# A nanobody against the RimM PRC barrel, mutation by mutation

The starting design was a 119-residue nanobody (VHH) modelled against the strands and adjoining loops of the PRC barrel domain of ribosome maturation factor RimM from Synechococcus sp. All structures and binding effects here were computed, not measured, and could be mistaken.

Target sequence: PEEYHYSDLIGLAVYHQGRLLGHVSAIWAAGQDVLEIATPDKRQVLIPFVKALVPVVDLEKGELQVQPPPGL

Starting design: EVQLVESGGGLVQPGRSLTLSCAASGFTVSSYGMGWYRQAPGKQRELVAAILGNGILYADSVKGRFTISRDNAKNSIYLQMNSLRPEDTALYYCARLPETGGFYVADVWGQGTQVTVSS

Structure prediction before any mutation:
């Protein structure tokens, strides 16, 4: 598994099903990393940083892709 | 109707402790992710601690000093804040964090309780 510096992940654009969800505003490291996402409507969104939920990390483009929730 | 009501904030000296409480009504706290957030003037709201379905999270800045807990009989969550620092000064909010497909999205907030740490 790849390791990422937290500073490399802050500010990345986060896409869900091709739509911009927001940008990474913080990362929480307590056994399992959790991404905090700043959205344009100022909602607070937490996404566990695991491959099942975050399959793509593209530092060159400055983007993350997240999986849709099951049953959507 | 769903409500969250925070209490326990105040003015304290550095190094002291406070316990914040968040009483929930209209839903059962054990059925949801729950979290404490804080917002200092001129800054964005940030997560302090959360109880999620598979674990408890703490911000690095509070780890070892703050403890989140849940009392299901009282339908409440708490934030025990020890060794308070001036940097902990903020309006503290309780939030409900429903889970959808592994994501947690805050949907209900309290009005906040002010914590001021100053000599």
């Amino acid at each position: 598994p790849e390791e990422y510096h937290y500073s490399d992940l802050i500010g990345l654009a986060v896409y869900h099903q091709g739509r911009l969800l927001g940008h990474v505003s913080a990362i929480w490291a307590a056994g399992q990393d959790v991404l905090e996402i700043a959205t344009p409507d100022k909602r607070q969104v937490l996404i566990p940083f695991v491959k099942a939920l975050v399959p793509v990390v593209d530092l060159e483009k400055g983007e993350l892709q997240v999986q849709p929730p099951p049953g959507l | 109707e769903v409500q969250l009501v925070e209490s326990g904030g105040g003015l304290v000296q550095p190094g002291r402790s406070l316990t914040l409480s968040c009483a929930a009504s209209g839903f059962t706290v054990s059925s949801y992710g729950m979290g404490w957030y804080r917002q200092a003037p001129g800054k964005q709201r940030e997560l302090v601690a959360a109880i999620l379905g598979n674990g408890i999270l703490y911000a690095d800045s509070v780890k070892g000093r703050f403890t989140i807990s849940r009392d299901n009989a009282k339908n409440s969550i708490y934030l025990q804040m020890n060794s308070l620092r001036p940097e902990d000064t903020a309006l503290y909010y309780c939030a409900r964090l429903p889970e959808t497909g592994g994501f947690y999205v805050a949907d209900v907030w309290g009005q906040g309780t002010q914590v001021t740490v100053s000599s």

Residues are numbered sequentially along each chain, not by an antibody scheme.

The binder's CDR3 lay along a target strand, with Y104 and A106 making backbone-to-backbone hydrogen bonds to target L46 and Q44. Binder F103 sat among the target's hydrophobic I47, L53 and V66, while binder L97, T100 and V105 rested against target L46, P69 and V45, respectively.

From CDR2, N54 hydrogen-bonded to target Q32, L57 met target V34 and A59 met target W28. The framework took part too: its L47 lay against target W28 and L46, its Y37 and W109 touched target Q44, and its K63 hydrogen-bonded to the backbone of target A29.

## Round 1: L97K

L97K in the binder's CDR3 brought predicted binding down relative to the starting design. The leucine had rested against target L46, and the variant could not be placed reliably. Presumably a charged side chain suited that hydrophobic contact poorly.

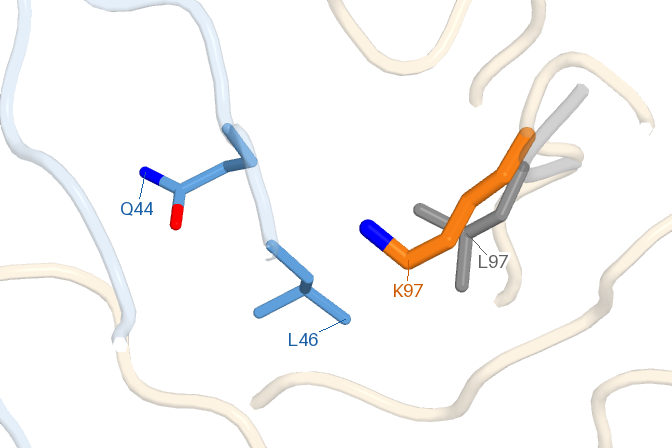
L97K, laid onto the earlier design's pose, with the old side chain in gray, the new one in orange and target Q44 and L46 in blue. These views use one predicted model apiece and draw its polar contacts as dashes; some don't hold up in repeat predictions, and the text doesn't count them.

## Round 2: Y104R

With Y104R in CDR3, predicted binding stayed about level. Arginine kept the backbone hydrogen bond to target L46, which needs no particular side chain. Binder N54 lost its bond to target Q32, and binder A106 and W109 let go of target Q44, at no evident net cost. The starting design was retained.

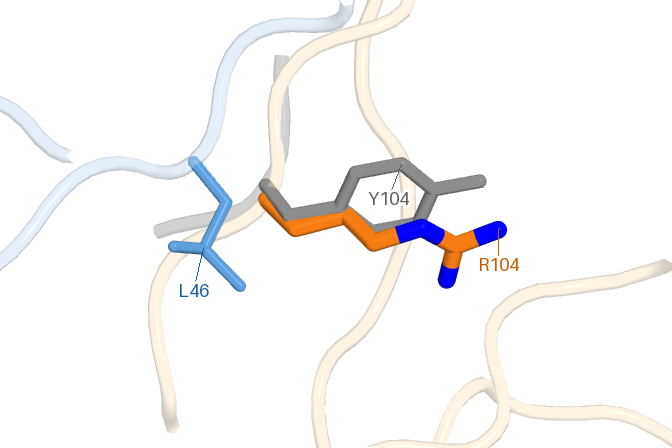
Y104R beside target L46.

## Round 3: N54S

The CDR2 mutation N54S was predicted to be affinity-neutral and was not kept. The shorter serine only grazed target Q32, where asparagine had made a hydrogen bond, and binder K63 lost its bond to target A29. Neither bond seemed to contribute much, as is common when water can compete.

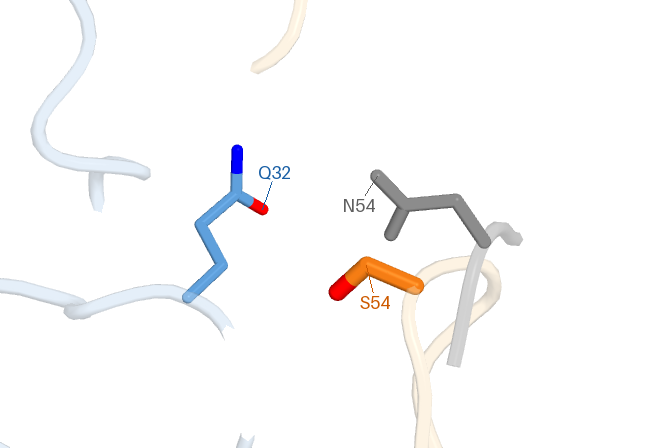
N54S beside target Q32.

## Round 4: V105E

The V105E variant looked, in the model, like a better binder than the starting design. Glutamate preserved this CDR3 position's contact with target V45 and also lay along target R43, forming a salt bridge. Binder F103 gained a contact with target V45, while binder Y37, A106 and W109 lost theirs with target Q44. The charge pair apparently outweighed those losses, and this became the best design so far.

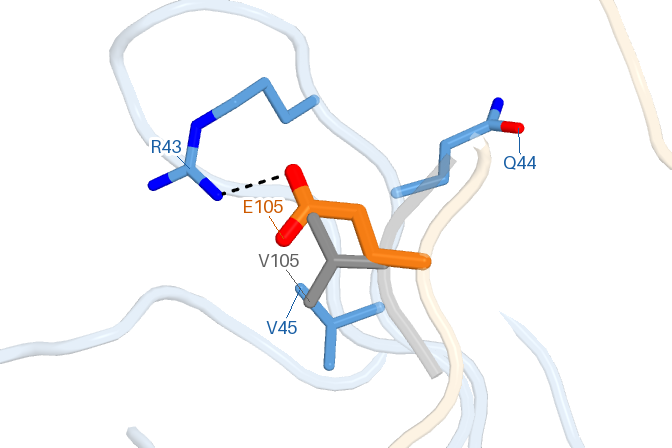
V105E with target R43, Q44 and V45.

## Round 5: L57N

For L57N in CDR2, the predicted direction of binding was downward. Leucine had bridged target W28 and V34. Asparagine kept V34, met target Q32 and hydrogen-bonded to its backbone, but left W28. Binder A59 also lost target W28, although binder L52 gained target V34 and L46, and binder K63 traded target A29 for A30. The new contacts probably could not repay the loss of nonpolar cover on the tryptophan, and leucine stayed.

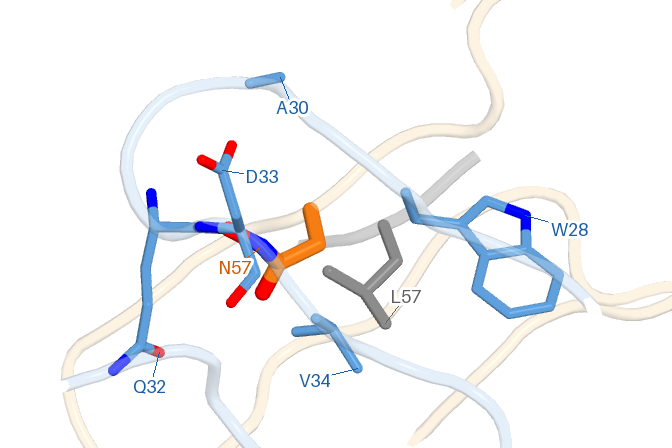
L57N with target W28, A30, Q32, D33 and V34.

## Round 6: E105Y

E105Y on the binder lowered predicted binding against the best design so far. Tyrosine could not supply the negative charge that had paired with target R43, a likely cause. The model gave no dependable placement for this variant, so the ring's contacts remained unknown.

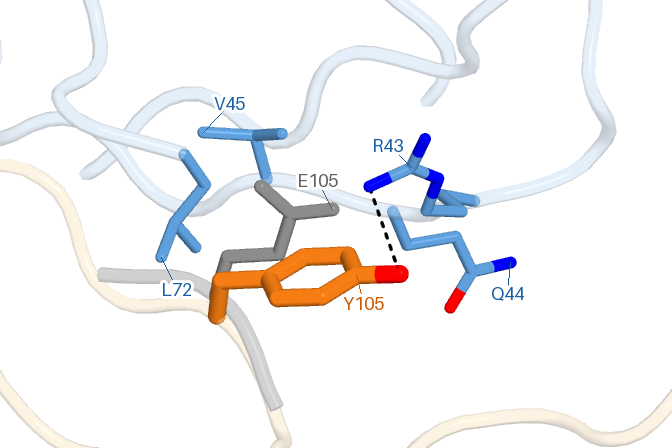
E105Y with target R43, Q44, V45 and L72.

## Round 7: G102S

Given G102S in CDR3, computed binding dropped. Glycine had only brushed target L46, P48 and L53, and the variant's position was uncertain, so contacts did not explain the result. The loop may have needed glycine's small size or unusual backbone freedom.

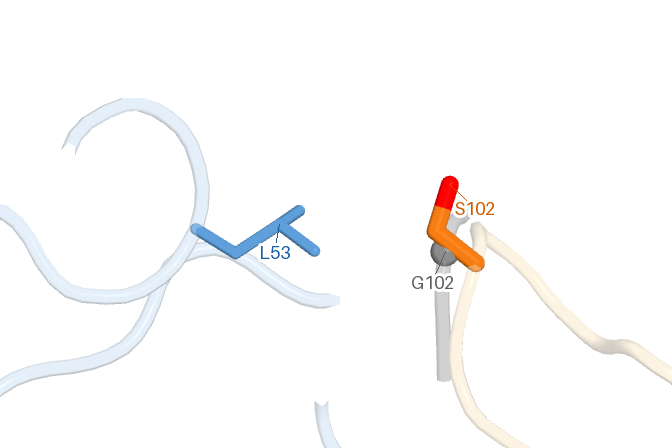
G102S near target L53.

## Round 8: G55L

G55L in CDR2 was predicted to be strongly affinity-enhancing. Glycine had made no lasting contact with the target, whereas leucine settled against Q32 in a target loop, and binder L52 came to rest on target L46. Glutamine has a polar tip, but its methylene groups offer a surface that leucine plausibly covered. G55L joined V105E in the best design so far.

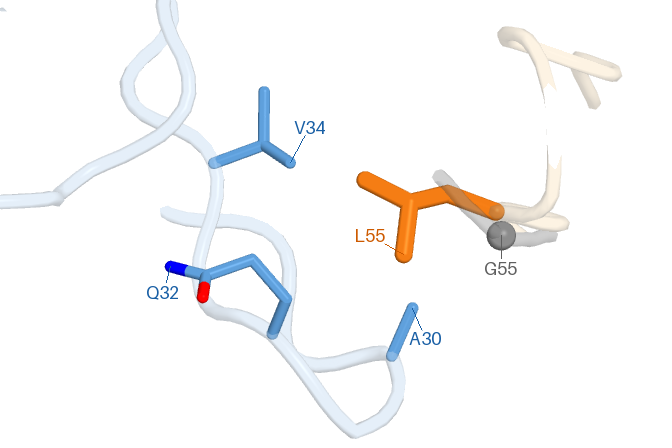
G55L with target A30, Q32 and V34.

## Round 9: L52F+L55Y

The L52F+L55Y variant was modelled as a worse binder than the best design so far. Both CDR2 rings reached further than the leucines had: F52 added target V34 to L46, and Y55 added target V34 and P48 to Q32. The wider contacts did not account for the decline. Crowding was one possibility, but neither mutation was tested alone, and both leucines stayed.

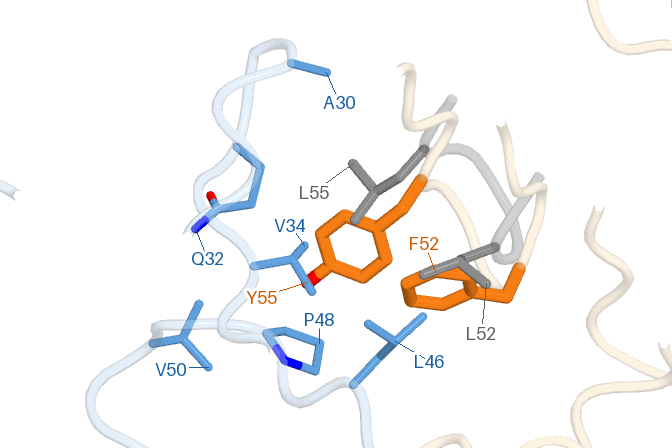
L52F+L55Y with target A30, Q32, V34, L46, P48 and V50.

## Round 10: A59W+E105Y

With A59W+E105Y, predicted binding moved downward. In CDR2, tryptophan kept alanine's contact with target W28 and added target A26. In CDR3, tyrosine merely skimmed target R43 and Q44, giving up the salt bridge and the contact with target V45. E105Y had already fared poorly alone, so it could have explained the drop, leaving the effect of A59W unresolved.

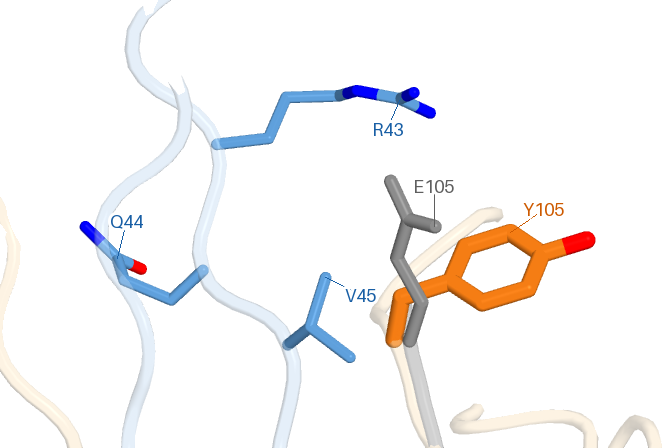
E105Y with target R43, Q44 and V45.

## Round 11: F103I

F103I in the binder's CDR3 took predicted binding down from the best design so far. Phenylalanine had spanned target H16, V45, I47, V66 and Q67. Isoleucine held V45 and I47 and picked up target P68, but lost the rest. Hydrophobicity alone seemed insufficient, with the shorter, branched side chain covering less of the patch.

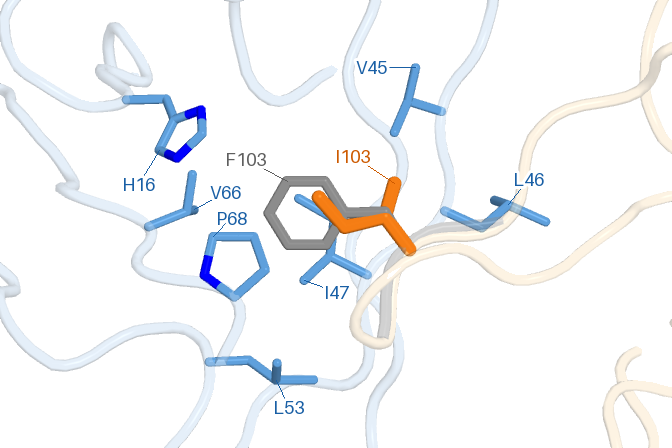
F103I among target H16, V45, I47, V66 and P68.

## Round 12: L55S

Predicted binding fell with L55S in CDR2. Serine hardly reached target Q32, against which leucine had lain. Together with the glycine comparison, this suggested that the position benefited from leucine's nonpolar bulk, and that merely having a side chain was not enough.

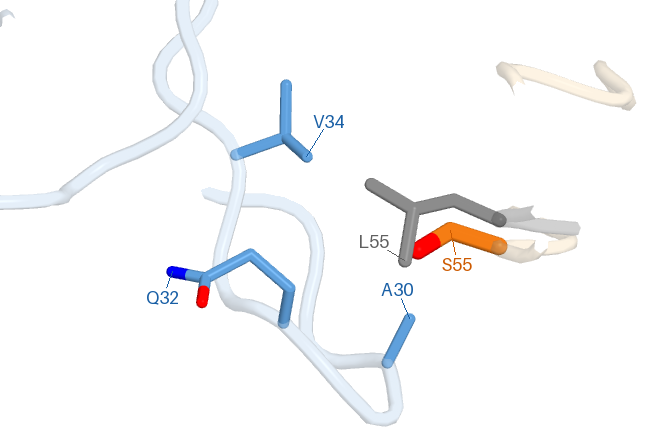
L55S with target A30, Q32 and V34.

## Round 13: Y104F

Y104F came out as affinity-neutral in the prediction. Removing the hydroxyl left the backbone hydrogen bond to target L46 intact, and the ring now leaned on target P48. That contact brought no clear benefit, so tyrosine remained.

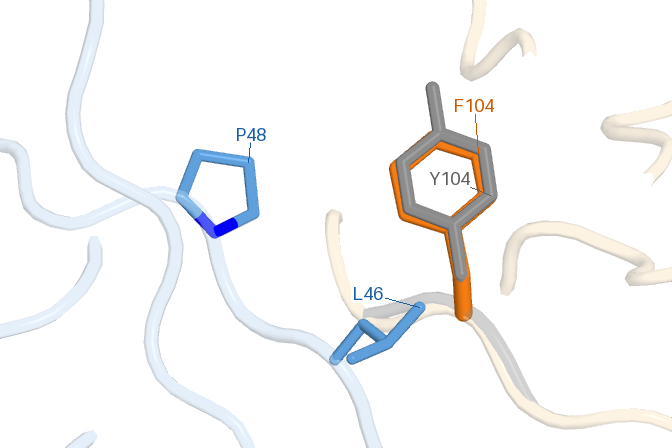
Y104F with target L46 and P48.

## Round 14: E105K

The E105K variant looked, by prediction, like a far worse binder than the best design so far. Lysine still lay against target V45, but put a positive charge near target R43 in place of the salt bridge. With the V45 contact preserved, the reversal was the clearest sign that charge mattered here.

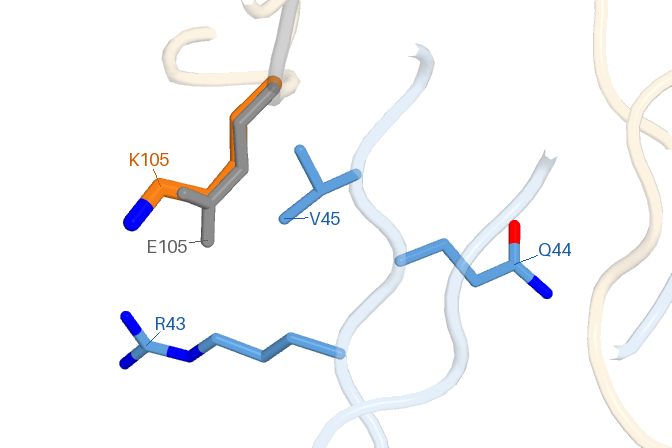
E105K with target R43, Q44 and V45.

## Round 15: G102L

G102L sent predicted binding sharply downward. Glycine had sat lightly beside target L46, I47, P48 and L53, whereas leucine met target Q67 and P68 instead. Since serine had also been unfavorable, the simplest reading was that a side chain here disturbed the fit of CDR3, and a larger one disturbed it more.

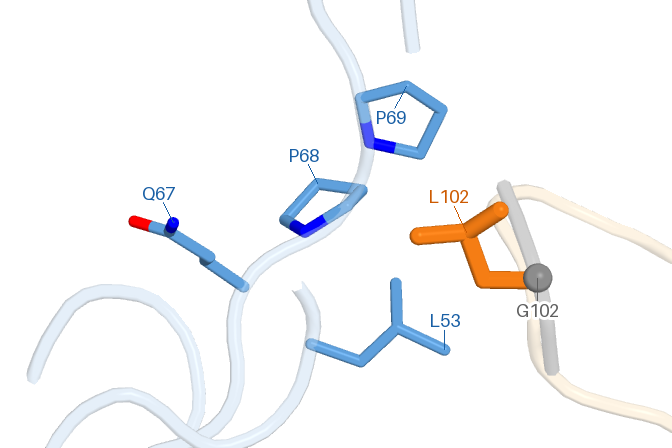
G102L with target L53, Q67, P68 and P69.

## Round 16: T100R

T100R in the binder's CDR3 left predicted binding flat. Although threonine had touched target P69 in the starting design, it had no persistent partner in the best design so far, and arginine found none either. The mutation was not carried forward.

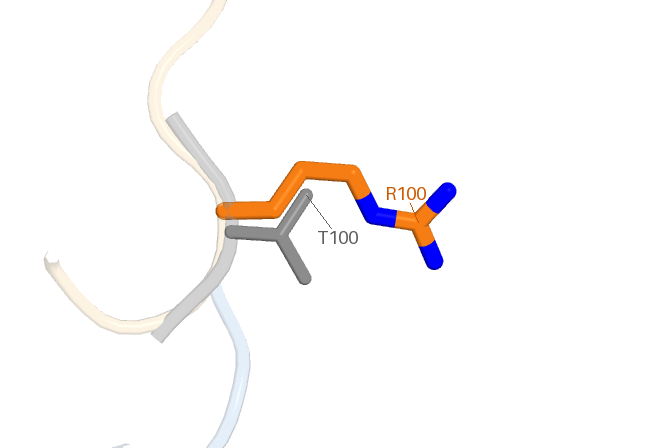
T100R, with no target residue close enough to be drawn.

## Round 17: Y104I

Given Y104I, computed binding held level. Isoleucine kept the backbone hydrogen bond to target L46 and also nestled against that residue, while binder L52 lost its own contact with it. One contact may simply have replaced the other, and tyrosine was retained.

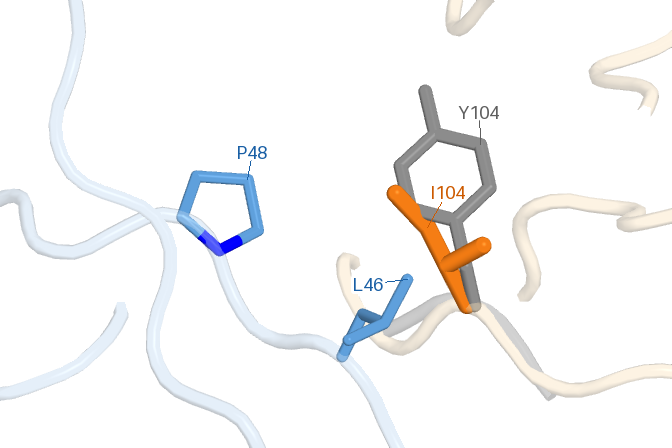
Y104I with target L46 and P48.

## Round 18: Y58V+F103M

Y58V+F103M was predicted to be affinity-enhancing, and the pair entered the best design so far. In CDR2, valine only grazed target W28, as tyrosine had. In CDR3, methionine kept target H16, V45 and I47 but gave up V66 and Q67. Its flexible, unbranched chain may have fitted the patch more comfortably, and unlike isoleucine it still reached H16. The contacts did not establish the cause, however, and neither mutation could be credited separately.

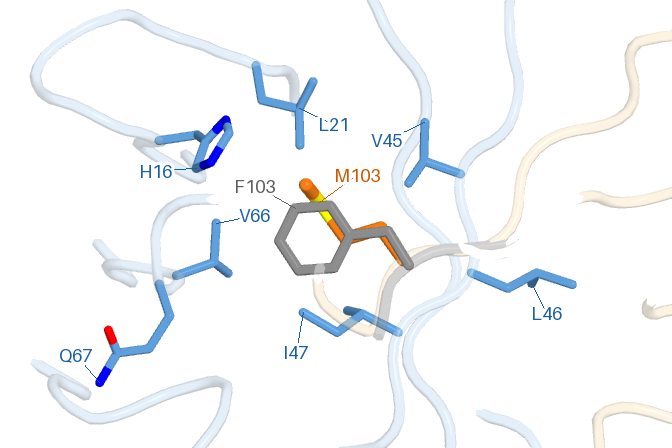
F103M among target H16, V45, I47, V66 and Q67.

## Round 19: Y104I

On this new background, the Y104I variant was modelled as neither a better nor a worse binder than the best design so far. Isoleucine again kept the backbone bond and lay against target L46, while binder L52 lost target L46 and binder M103 lost target I47. Tyrosine stayed, though the position again seemed indifferent to its side chain.

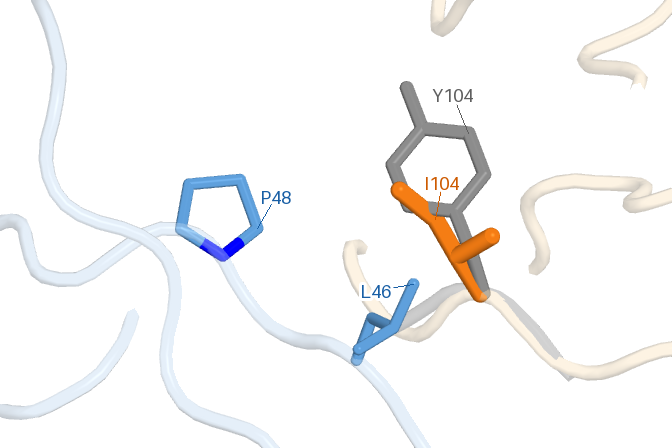
Y104I beside target L46 and P48.

## The best design overall

The best design carried G55L+Y58V+F103M+V105E and was predicted to bind far better than the start, with a confidently modelled interface.

Final sequence: EVQLVESGGGLVQPGRSLTLSCAASGFTVSSYGMGWYRQAPGKQRELVAAILGNLILVADSVKGRFTISRDNAKNSIYLQMNSLRPEDTALYYCARLPETGGMYEADVWGQGTQVTVSS

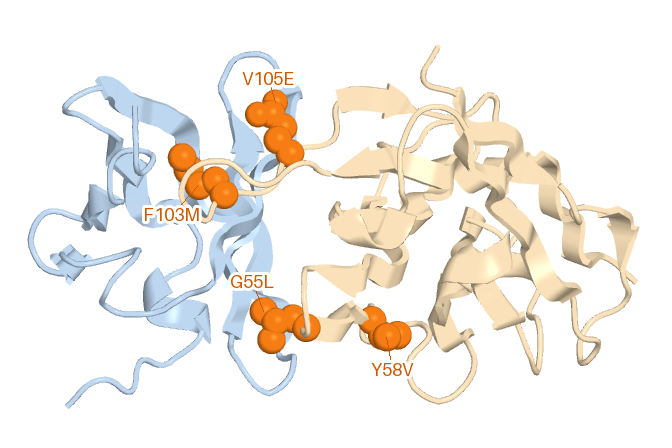
The whole final complex, with the target in pale blue, the binder in pale orange and the side chains that differ from the start as orange spheres.

## What this target wants from a binder

The predictions favored a CDR3 running along the target strand from R43 to I47, with neighboring binder positions doing different jobs. Position 105 did best with glutamate, paired with target R43 and resting on target V45. Position 104 supplied a backbone hydrogen bond to target L46 and accepted tyrosine, phenylalanine, isoleucine or arginine. Position 103 suited a hydrophobic side chain long enough to span target H16, V45 and I47: phenylalanine outperformed isoleucine, and methionine did best, though only tested together with Y58V.

Elsewhere the predictions favored nonpolar cover, with binder L55 against target Q32, binder L57 over target W28, A30 and V34, and leucine retained at binder position 97. Binder L52 and A59 touched target L46 and W28, respectively, but were never varied alone. Framework L47 touched both of those residues, and framework R45 made a backbone hydrogen bond to target Q44, though neither was tested.

The largest predicted penalties came from a positive charge at binder position 105 and from bulk at 102, where glycine was preferred even to serine. The predictions also disfavored tyrosine at 105, the polar or charged replacements tried at 55, 57 and 97, and aromatic rings at 52 and 55 together. The mutations at binder positions 54 and 100 made little difference, and added contacts alone were a poor guide to predicted binding.